# Editing a nanobody against a Lactobacillaceae MIP18 family-like domain-containing protein

Target sequence: MIGEKMSDKEKEIYNALKTVIDPELTVNLVDLGFIYDIQVEDRTAIIKMTLTIMGCPLTELLNKEITTAVTFVPQIEKCKINLVWYPQWTPDKMSRAARLILGIH

Starting nanobody binder, numbered sequentially along the chain: QVQLQESGGGLVQPGGSLRLSCAASGSISSFDIAGWYRQAPGKQRELVAAIRISGGTSYADSVKGRFTISRDNAKNTVYLQMNSLKPEDTAVYYCTARPYDEPDPYWGQGTQVTVSS

In silico complex, binder last:
Amino acid sequence: MIGEKMSDKEKEIYNALKTVIDPELTVNLVDLGFIYDIQVEDRTAIIKMTLTIMGCPLTELLNKEITTAVTFVPQIEKCKINLVWYPQWTPDKMSRAARLILGIH
Amino acid sequence: QVQLQESGGGLVQPGGSLRLSCAASGSISSFDIAGWYRQAPGKQRELVAAIRISGGTSYADSVKGRFTISRDNAKNTVYLQMNSLKPEDTAVYYCTARPYDEPDPYWGQGTQVTVSS
């Protein structure tokens, strides 16, 4: 579960991912609830995440943006993105702030 | 060749403010990502704040609401406005920035920030 049991390094990665903005929704990936899990193995961060639809054309751009953010964290040299479609993303996964920005109640 | 120079550190009382600057010089394009790390004695270096060329920002939980990162692209400079400073903010602050299309970031030499009464 993101937040409550993360190590200090995982928290740094989580916070760095807030720099990555979805260009269509104009909200960062963390607030959108796209980040399901963060693990660190050696100097590699493994990001389990989803998107709103399978085959999203922004996948390659987001991979680059995520990798830039994650490898900016000290002692993280590589980033692996594990894109998953279960559990299915729903608007309920967004933070309250993101729901207000996007007009979702 | 990129060189980063921090400035603006010093001694300040609790509750005070400081503004750190990080000026980039040399042959540099726009930063893809830039930020500030800090290291307190006996602690590991931590990422304090980061800013993307797109404007996206992030902050460590311990500084959110008190620190603001910003950038001035015309001057190739990144700023960290530090308000409501606490003794636990005492550390050496390092600027780091990665130009577009480069895999490794550049680092400054660090500037000391000391918060004590």

All structures here are computed, so every effect on binding is a prediction rather than a measurement.

## Design 1: Y100→L and P105→Q

Q: Is the binder with Y100→L and P105→Q in CDR3 a weaker or stronger predicted partner for the target?

A: Stronger, it appears. Q105 lies against target F72 and hydrogen-bonds to its backbone, which proline, lacking a donor, cannot do. Y100 only grazed target K64, and L100 finds no lasting contact. Binder Y37 trades its bond to the F72 backbone for one to target E12. Neither edit can be credited alone, and both enter the current lead.

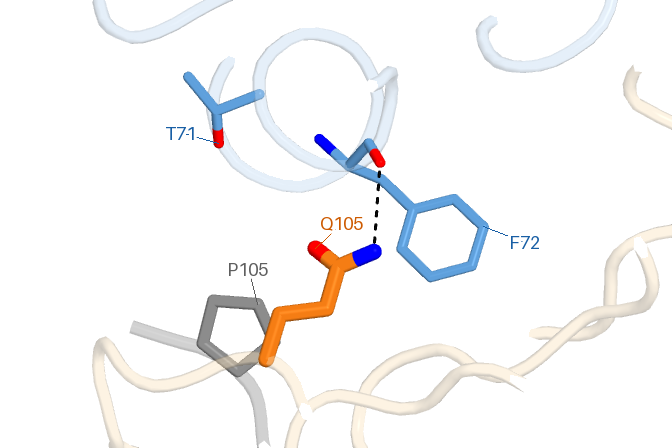
P105→Q near target T71 and F72, with the old side chain gray, the new one orange and target residues blue. The close-ups each come from a single predicted structure, whose polar contacts are dashed; the text follows the consensus of the predictions, so the two can differ.

## Design 2: R52→S

Q: Is predicted binding lower or higher after R52→S in CDR2?

A: Higher. Arginine formed a salt bridge with target E65 and touched T19 and T68. Serine gives up the bridge but hydrogen-bonds to the T19 backbone, while binder S54 reaches target I21. A small side chain probably lets the loop sit closer. S52 joins the current lead.

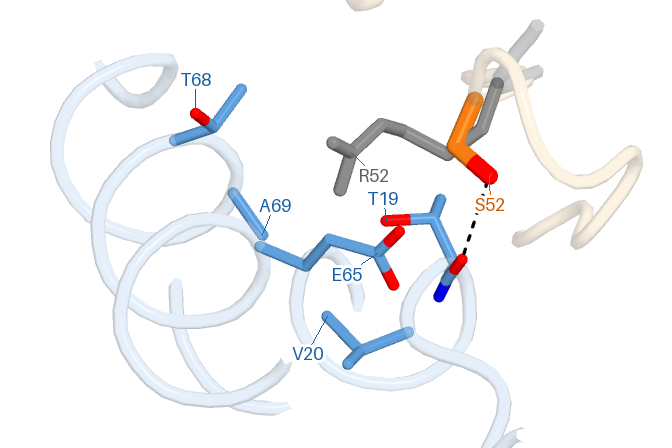
R52→S near target T19, E65 and T68.

## Design 3: D32→T

Q: Does D32→T in CDR1 damage modelled binding?

A: It doesn't; binding is about stable. Aspartate's salt bridge to target K64 and hydrogen bond to T68 give way to a faint T68 contact. A new backbone hydrogen bond from binder Y59 to target N15 may compensate. The current lead keeps D32.

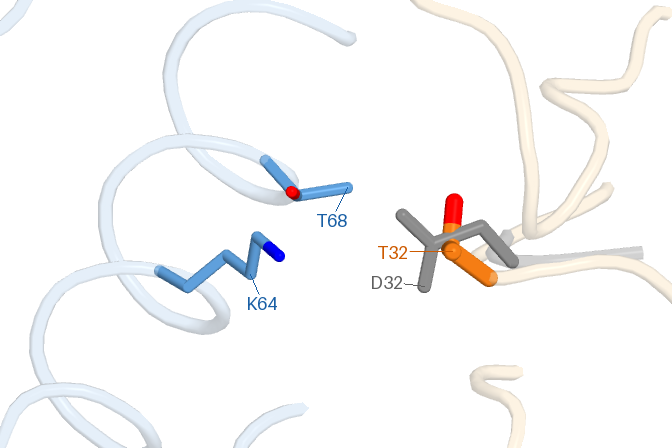
D32→T near target K64 and T68.

## Design 4: S52→D and T96→G

Q: Would S52→D in CDR2 with T96→G in CDR3 make a stronger or weaker predicted candidate?

A: Much weaker, it seems. No reliable bound arrangement emerges. Aspartate cannot donate serine's hydrogen bond to the target T19 backbone, and glycine removes a side chain that rested against target F72. Either change could be responsible.

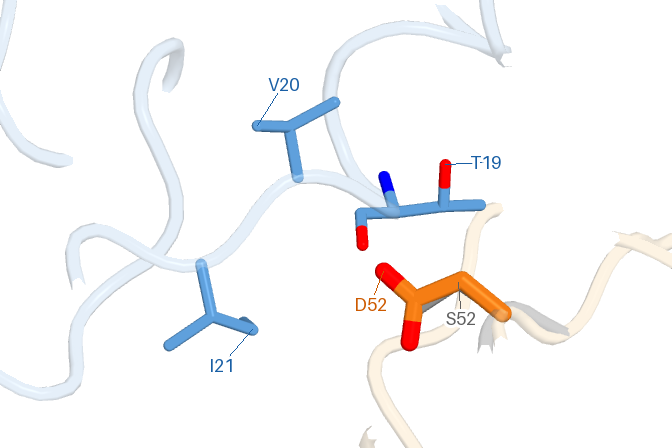
S52→D, overlaid on the earlier pose, near target T19, V20 and I21.

## Design 5: G56→S

Q: Is the G56→S variant, in CDR2, predicted to be a weaker or stronger partner?

A: Far weaker. Glycine skimmed target K18, T19 and I21. Serine touches T19 and I21 and bonds to the T19 backbone, but binder S52 loses its hold there, and D32 loses its bridge to target K64. The new contact seems to displace better ones.

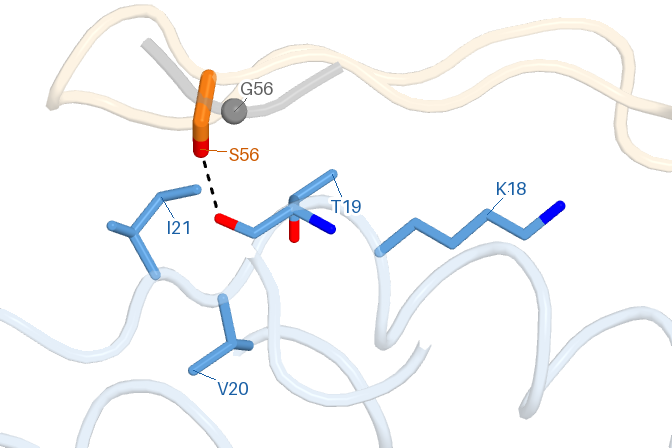
G56→S near target K18, T19 and I21.

## Design 6: R98→D

Q: Is computed binding lower or higher after R98→D in CDR3?

A: Much lower. Arginine hydrogen-bonded to the backbone of target T68 and T71 and to the T71 side chain. Short, negative aspartate probably can neither reach nor donate to these groups, and the binder's placement becomes uncertain.

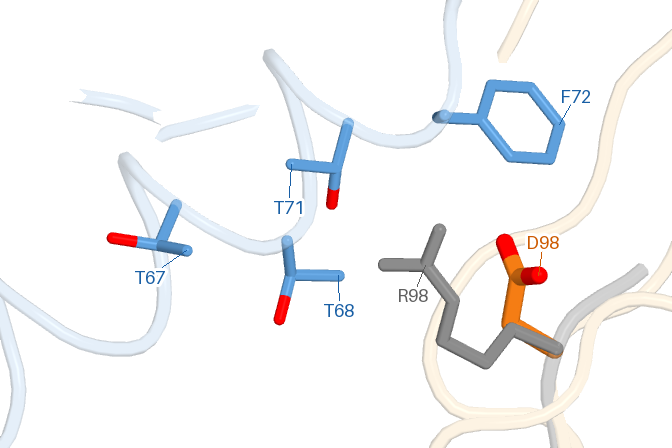
R98→D, overlaid on the earlier pose, near target T68, T71 and F72.

## Design 7: A34→M and R98→I

Q: Do A34→M in CDR1 and R98→I in CDR3 damage predicted binding?

A: They do; binding suffers badly, with no trustworthy complex. Isoleucine cannot supply arginine's hydrogen bonds to target T68 and T71, and methionine may crowd target F72, which alanine merely brushed. Their effects cannot be separated.

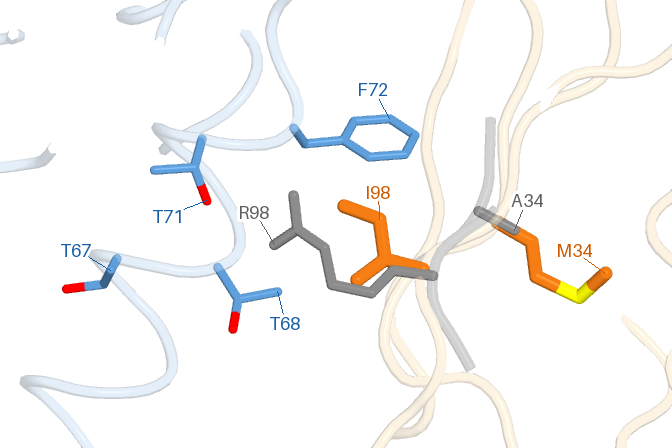
R98→I and A34→M, overlaid on the earlier pose, near target T68, T71 and F72.

## Design 8: S58→I

Q: Would S58→I in CDR2 give a stronger or weaker candidate in the model?

A: Considerably weaker. Serine hydrogen-bonded to the backbone of target N15, whereas isoleucine presses against N15, K18 and T19. A branched, nonpolar side chain may suit this polar patch poorly, even though binder S54 gains a bond to target E65.

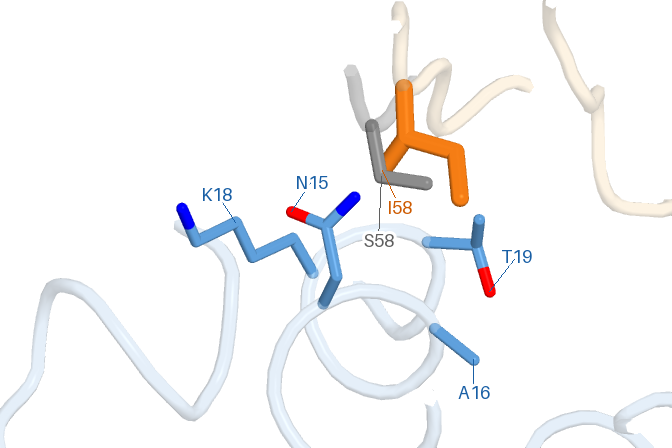
S58→I near target N15, K18 and T19.

## Design 9: D32→Y and R98→K

Q: Do D32→Y in CDR1 and R98→K in CDR3 make a weaker or stronger predicted partner?

A: Stronger, it appears. Tyrosine exchanges aspartate's polar links to target K64 and T68 for packing against E65 and T68. Lysine drops arginine's hydrogen bonds and lies along target T68, T71 and F72. Binder L100 now meets target K64 and E65, and D101 also nestles against that lysine. Broader packing along the helix may explain the joint gain. Both edits enter the current lead.

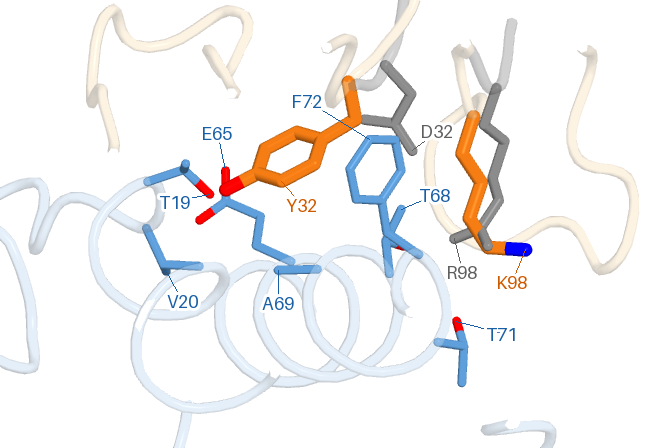
R98→K and D32→Y near target E65, T68, T71 and F72.

## Design 10: S58→Q

Q: Is predicted binding lower or higher after S58→Q in CDR2?

A: Neither; essentially the same. Glutamine still touches target N15 but loses serine's backbone bond there and its K18 contact. Set beside isoleucine, this suggests that polarity or flexibility matters more than that bond. The current lead keeps S58.

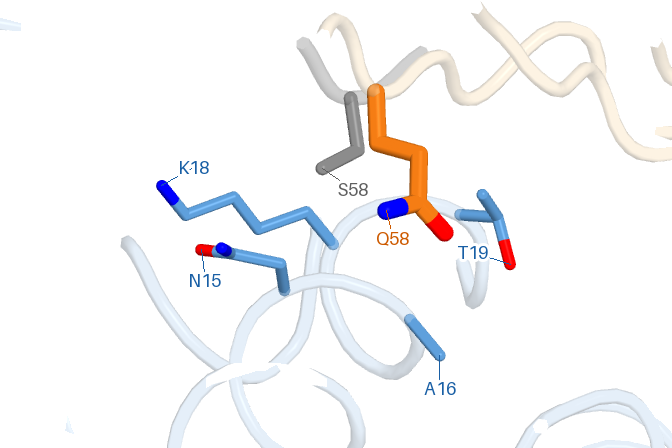
S58→Q near target N15 and K18.

## Design 11: Y32→L and P99→R

Q: Do Y32→L in CDR1 and P99→R in CDR3 harm computed binding?

A: They do, severely. Leucine keeps tyrosine's contact with target T68 but not E65. Proline grazed T68, and arginine finds no stable partner. Binder L100 loses target E65, and D101 loses its backbone bond to T68. Removing proline may loosen CDR3, though either edit could contribute.

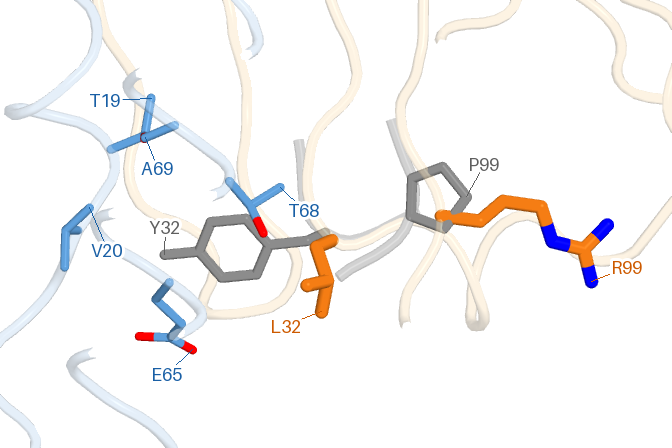
Y32→L and P99→R near target E65 and T68.

## Design 12: S52→N

Q: Would S52→N in CDR2 be a stronger or weaker predicted candidate?

A: Weaker, it seems. Asparagine preserves serine's contact and backbone bond with target T19, but binder S54 parts from target I21. The extra bulk may hold the loop away.

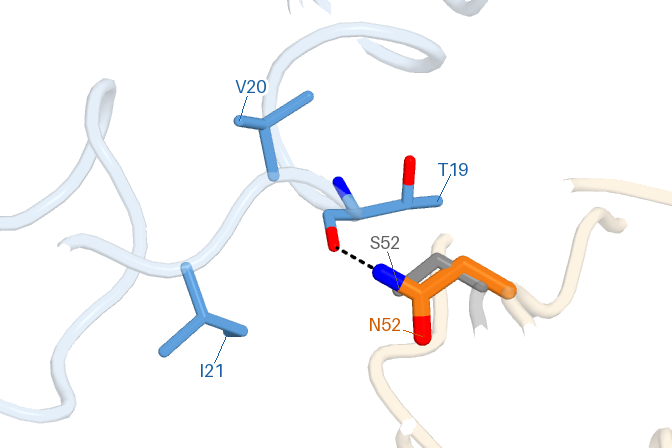
S52→N near target T19, V20 and I21.

## Design 13: S52→N and T96→D

Q: With S52→N in CDR2 and T96→D in CDR3, is the modelled partner weaker or stronger?

A: Far weaker. N52 again holds target T19 while binder S54 loses I21. Aspartate touches target F72, as threonine did. Since S52→N alone costs less, T96→D appears to add harm, plausibly by burying a charge against an aromatic ring.

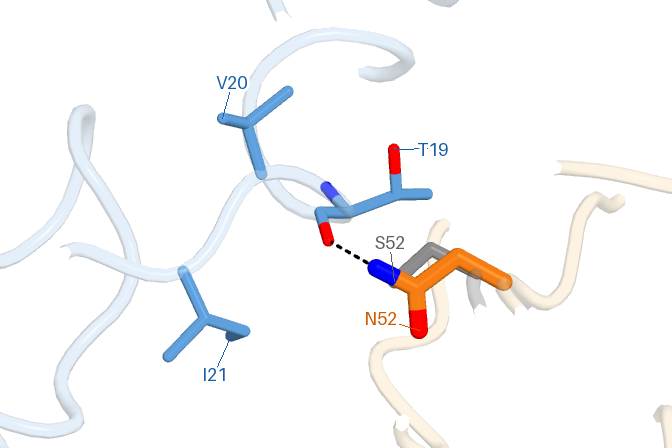
S52→N, from the paired variant, near target T19, V20 and I21.

## Design 14: S54→L

Q: Is expected binding lower or higher after S54→L in CDR2?

A: Neither; about equal. Leucine rests against target I21 just as serine did, so added hydrophobic bulk seems to buy nothing here. The current lead keeps S54.

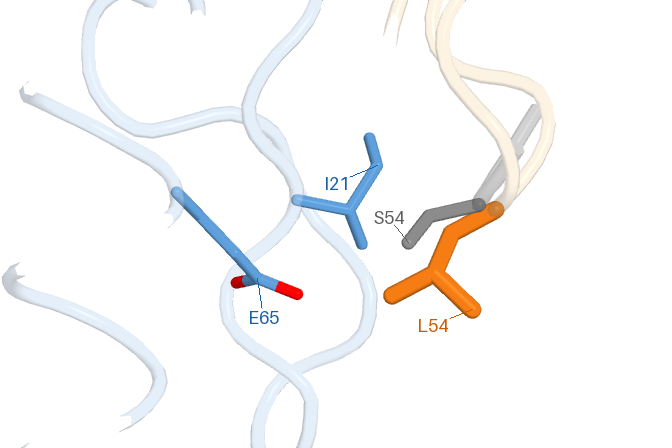
S54→L near target I21 and E65.

## Design 15: G56→F

Q: Does G56→F in CDR2 damage predicted binding?

A: It does; binding suffers. The ring contacts target T19 and I21, which glycine only skimmed, but binder S54 loses I21. Small serine did even more harm, so size alone is no explanation. The loop may need glycine's backbone freedom.

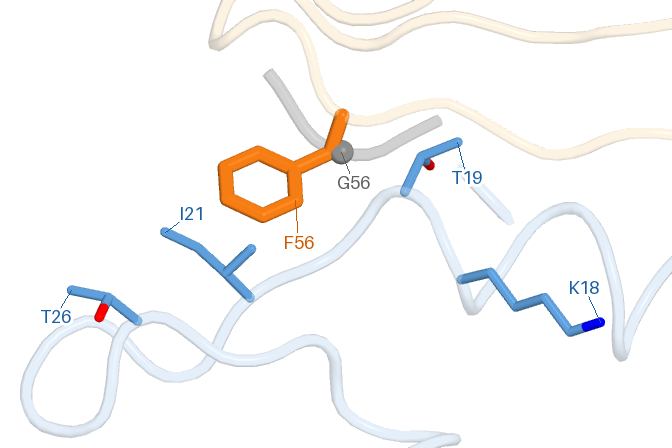
G56→F near target K18, T19 and I21.

## Design 16: S52→L and A97→F

Q: Would S52→L in CDR2 with A97→F in CDR3 be a stronger or weaker computed candidate?

A: Much weaker. Leucine touches target T19, V20 and E65 but forfeits serine's backbone bond, and binder S54 again loses target I21. Phenylalanine, like alanine, hardly reaches target F72. Crowding at 52 fits the earlier designs, but F97 may share the blame.

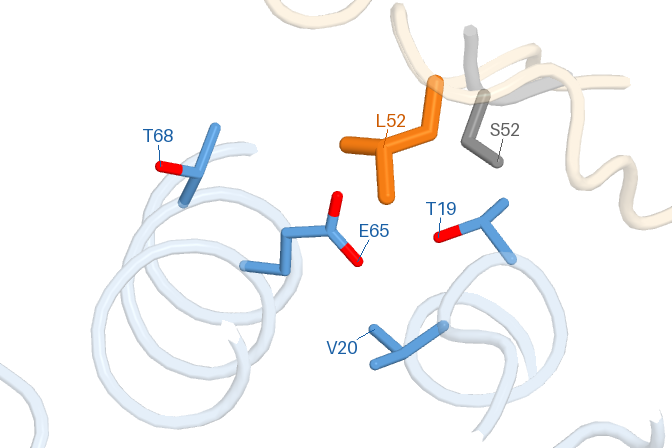
S52→L near target T19, V20 and E65.

## Design 17: Y32→W and I33→V

Q: Do Y32→W and I33→V in CDR1 yield a weaker or stronger predicted partner?

A: Weaker, it appears. Tryptophan adds target L61 to tyrosine's E65 and T68 contacts. Valine keeps target A69 and F72 but swaps T19 for T68. Binder S54 loses target I21 and L100 loses E65, suggesting that the pair unsettles the neighboring loops.

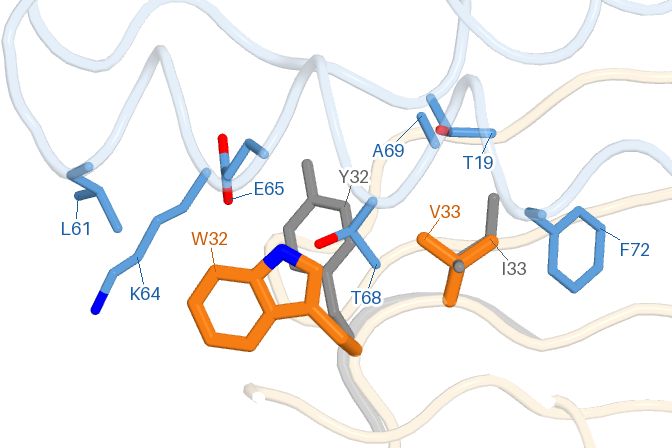
Y32→W and I33→V near target T19, L61, E65 and T68.

## What the target wants from a binder

Design 9 is the best overall, carrying D32→Y, R52→S, R98→K, Y100→L and P105→Q. It is predicted to bind far better than the start, with a confidently modelled interface.

Final sequence: QVQLQESGGGLVQPGGSLRLSCAASGSISSFYIAGWYRQAPGKQRELVAAISISGGTSYADSVKGRFTISRDNAKNTVYLQMNSLKPEDTAVYYCTAKPLDEPDQYWGQGTQVTVSS

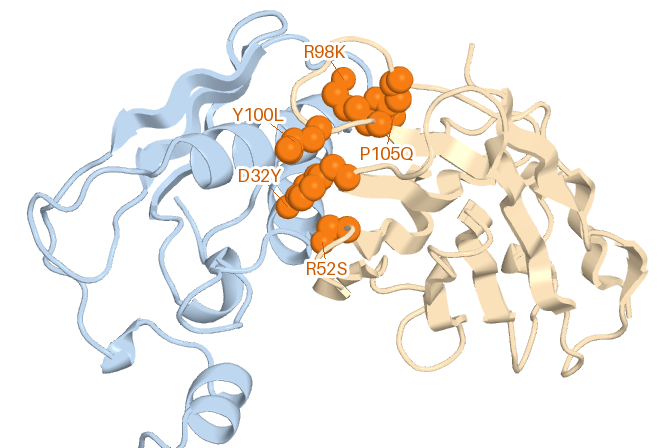
The final complex, with the target pale blue, the binder pale orange and side chains changed from the start as orange spheres.

The predictions favor covering the target's helix from K64 to F72. Binder I33, T96, K98 and Q105 surround target F72, with Q105 also bonding to its backbone, while framework Y37 and W107 meet target P74. Binder Y32, L100 and D101 cover target K64, E65 and T68, with D101 supplying a salt bridge. Position 98 seems to want a long, positive side chain and 96 an uncharged one. Tyrosine at 32 is favored alongside K98.

Along target N15 to I21, the predictions favor a compact CDR2: serine at 52 to bond with the T19 backbone, glycine at 56 and a polar residue at 58. Position 54 accepts serine or leucine against I21.

They disfavor bulk at binder position 52, replacing G56, isoleucine at 58, aspartate at 96 or 98, and new contacts that come at a neighbor's expense.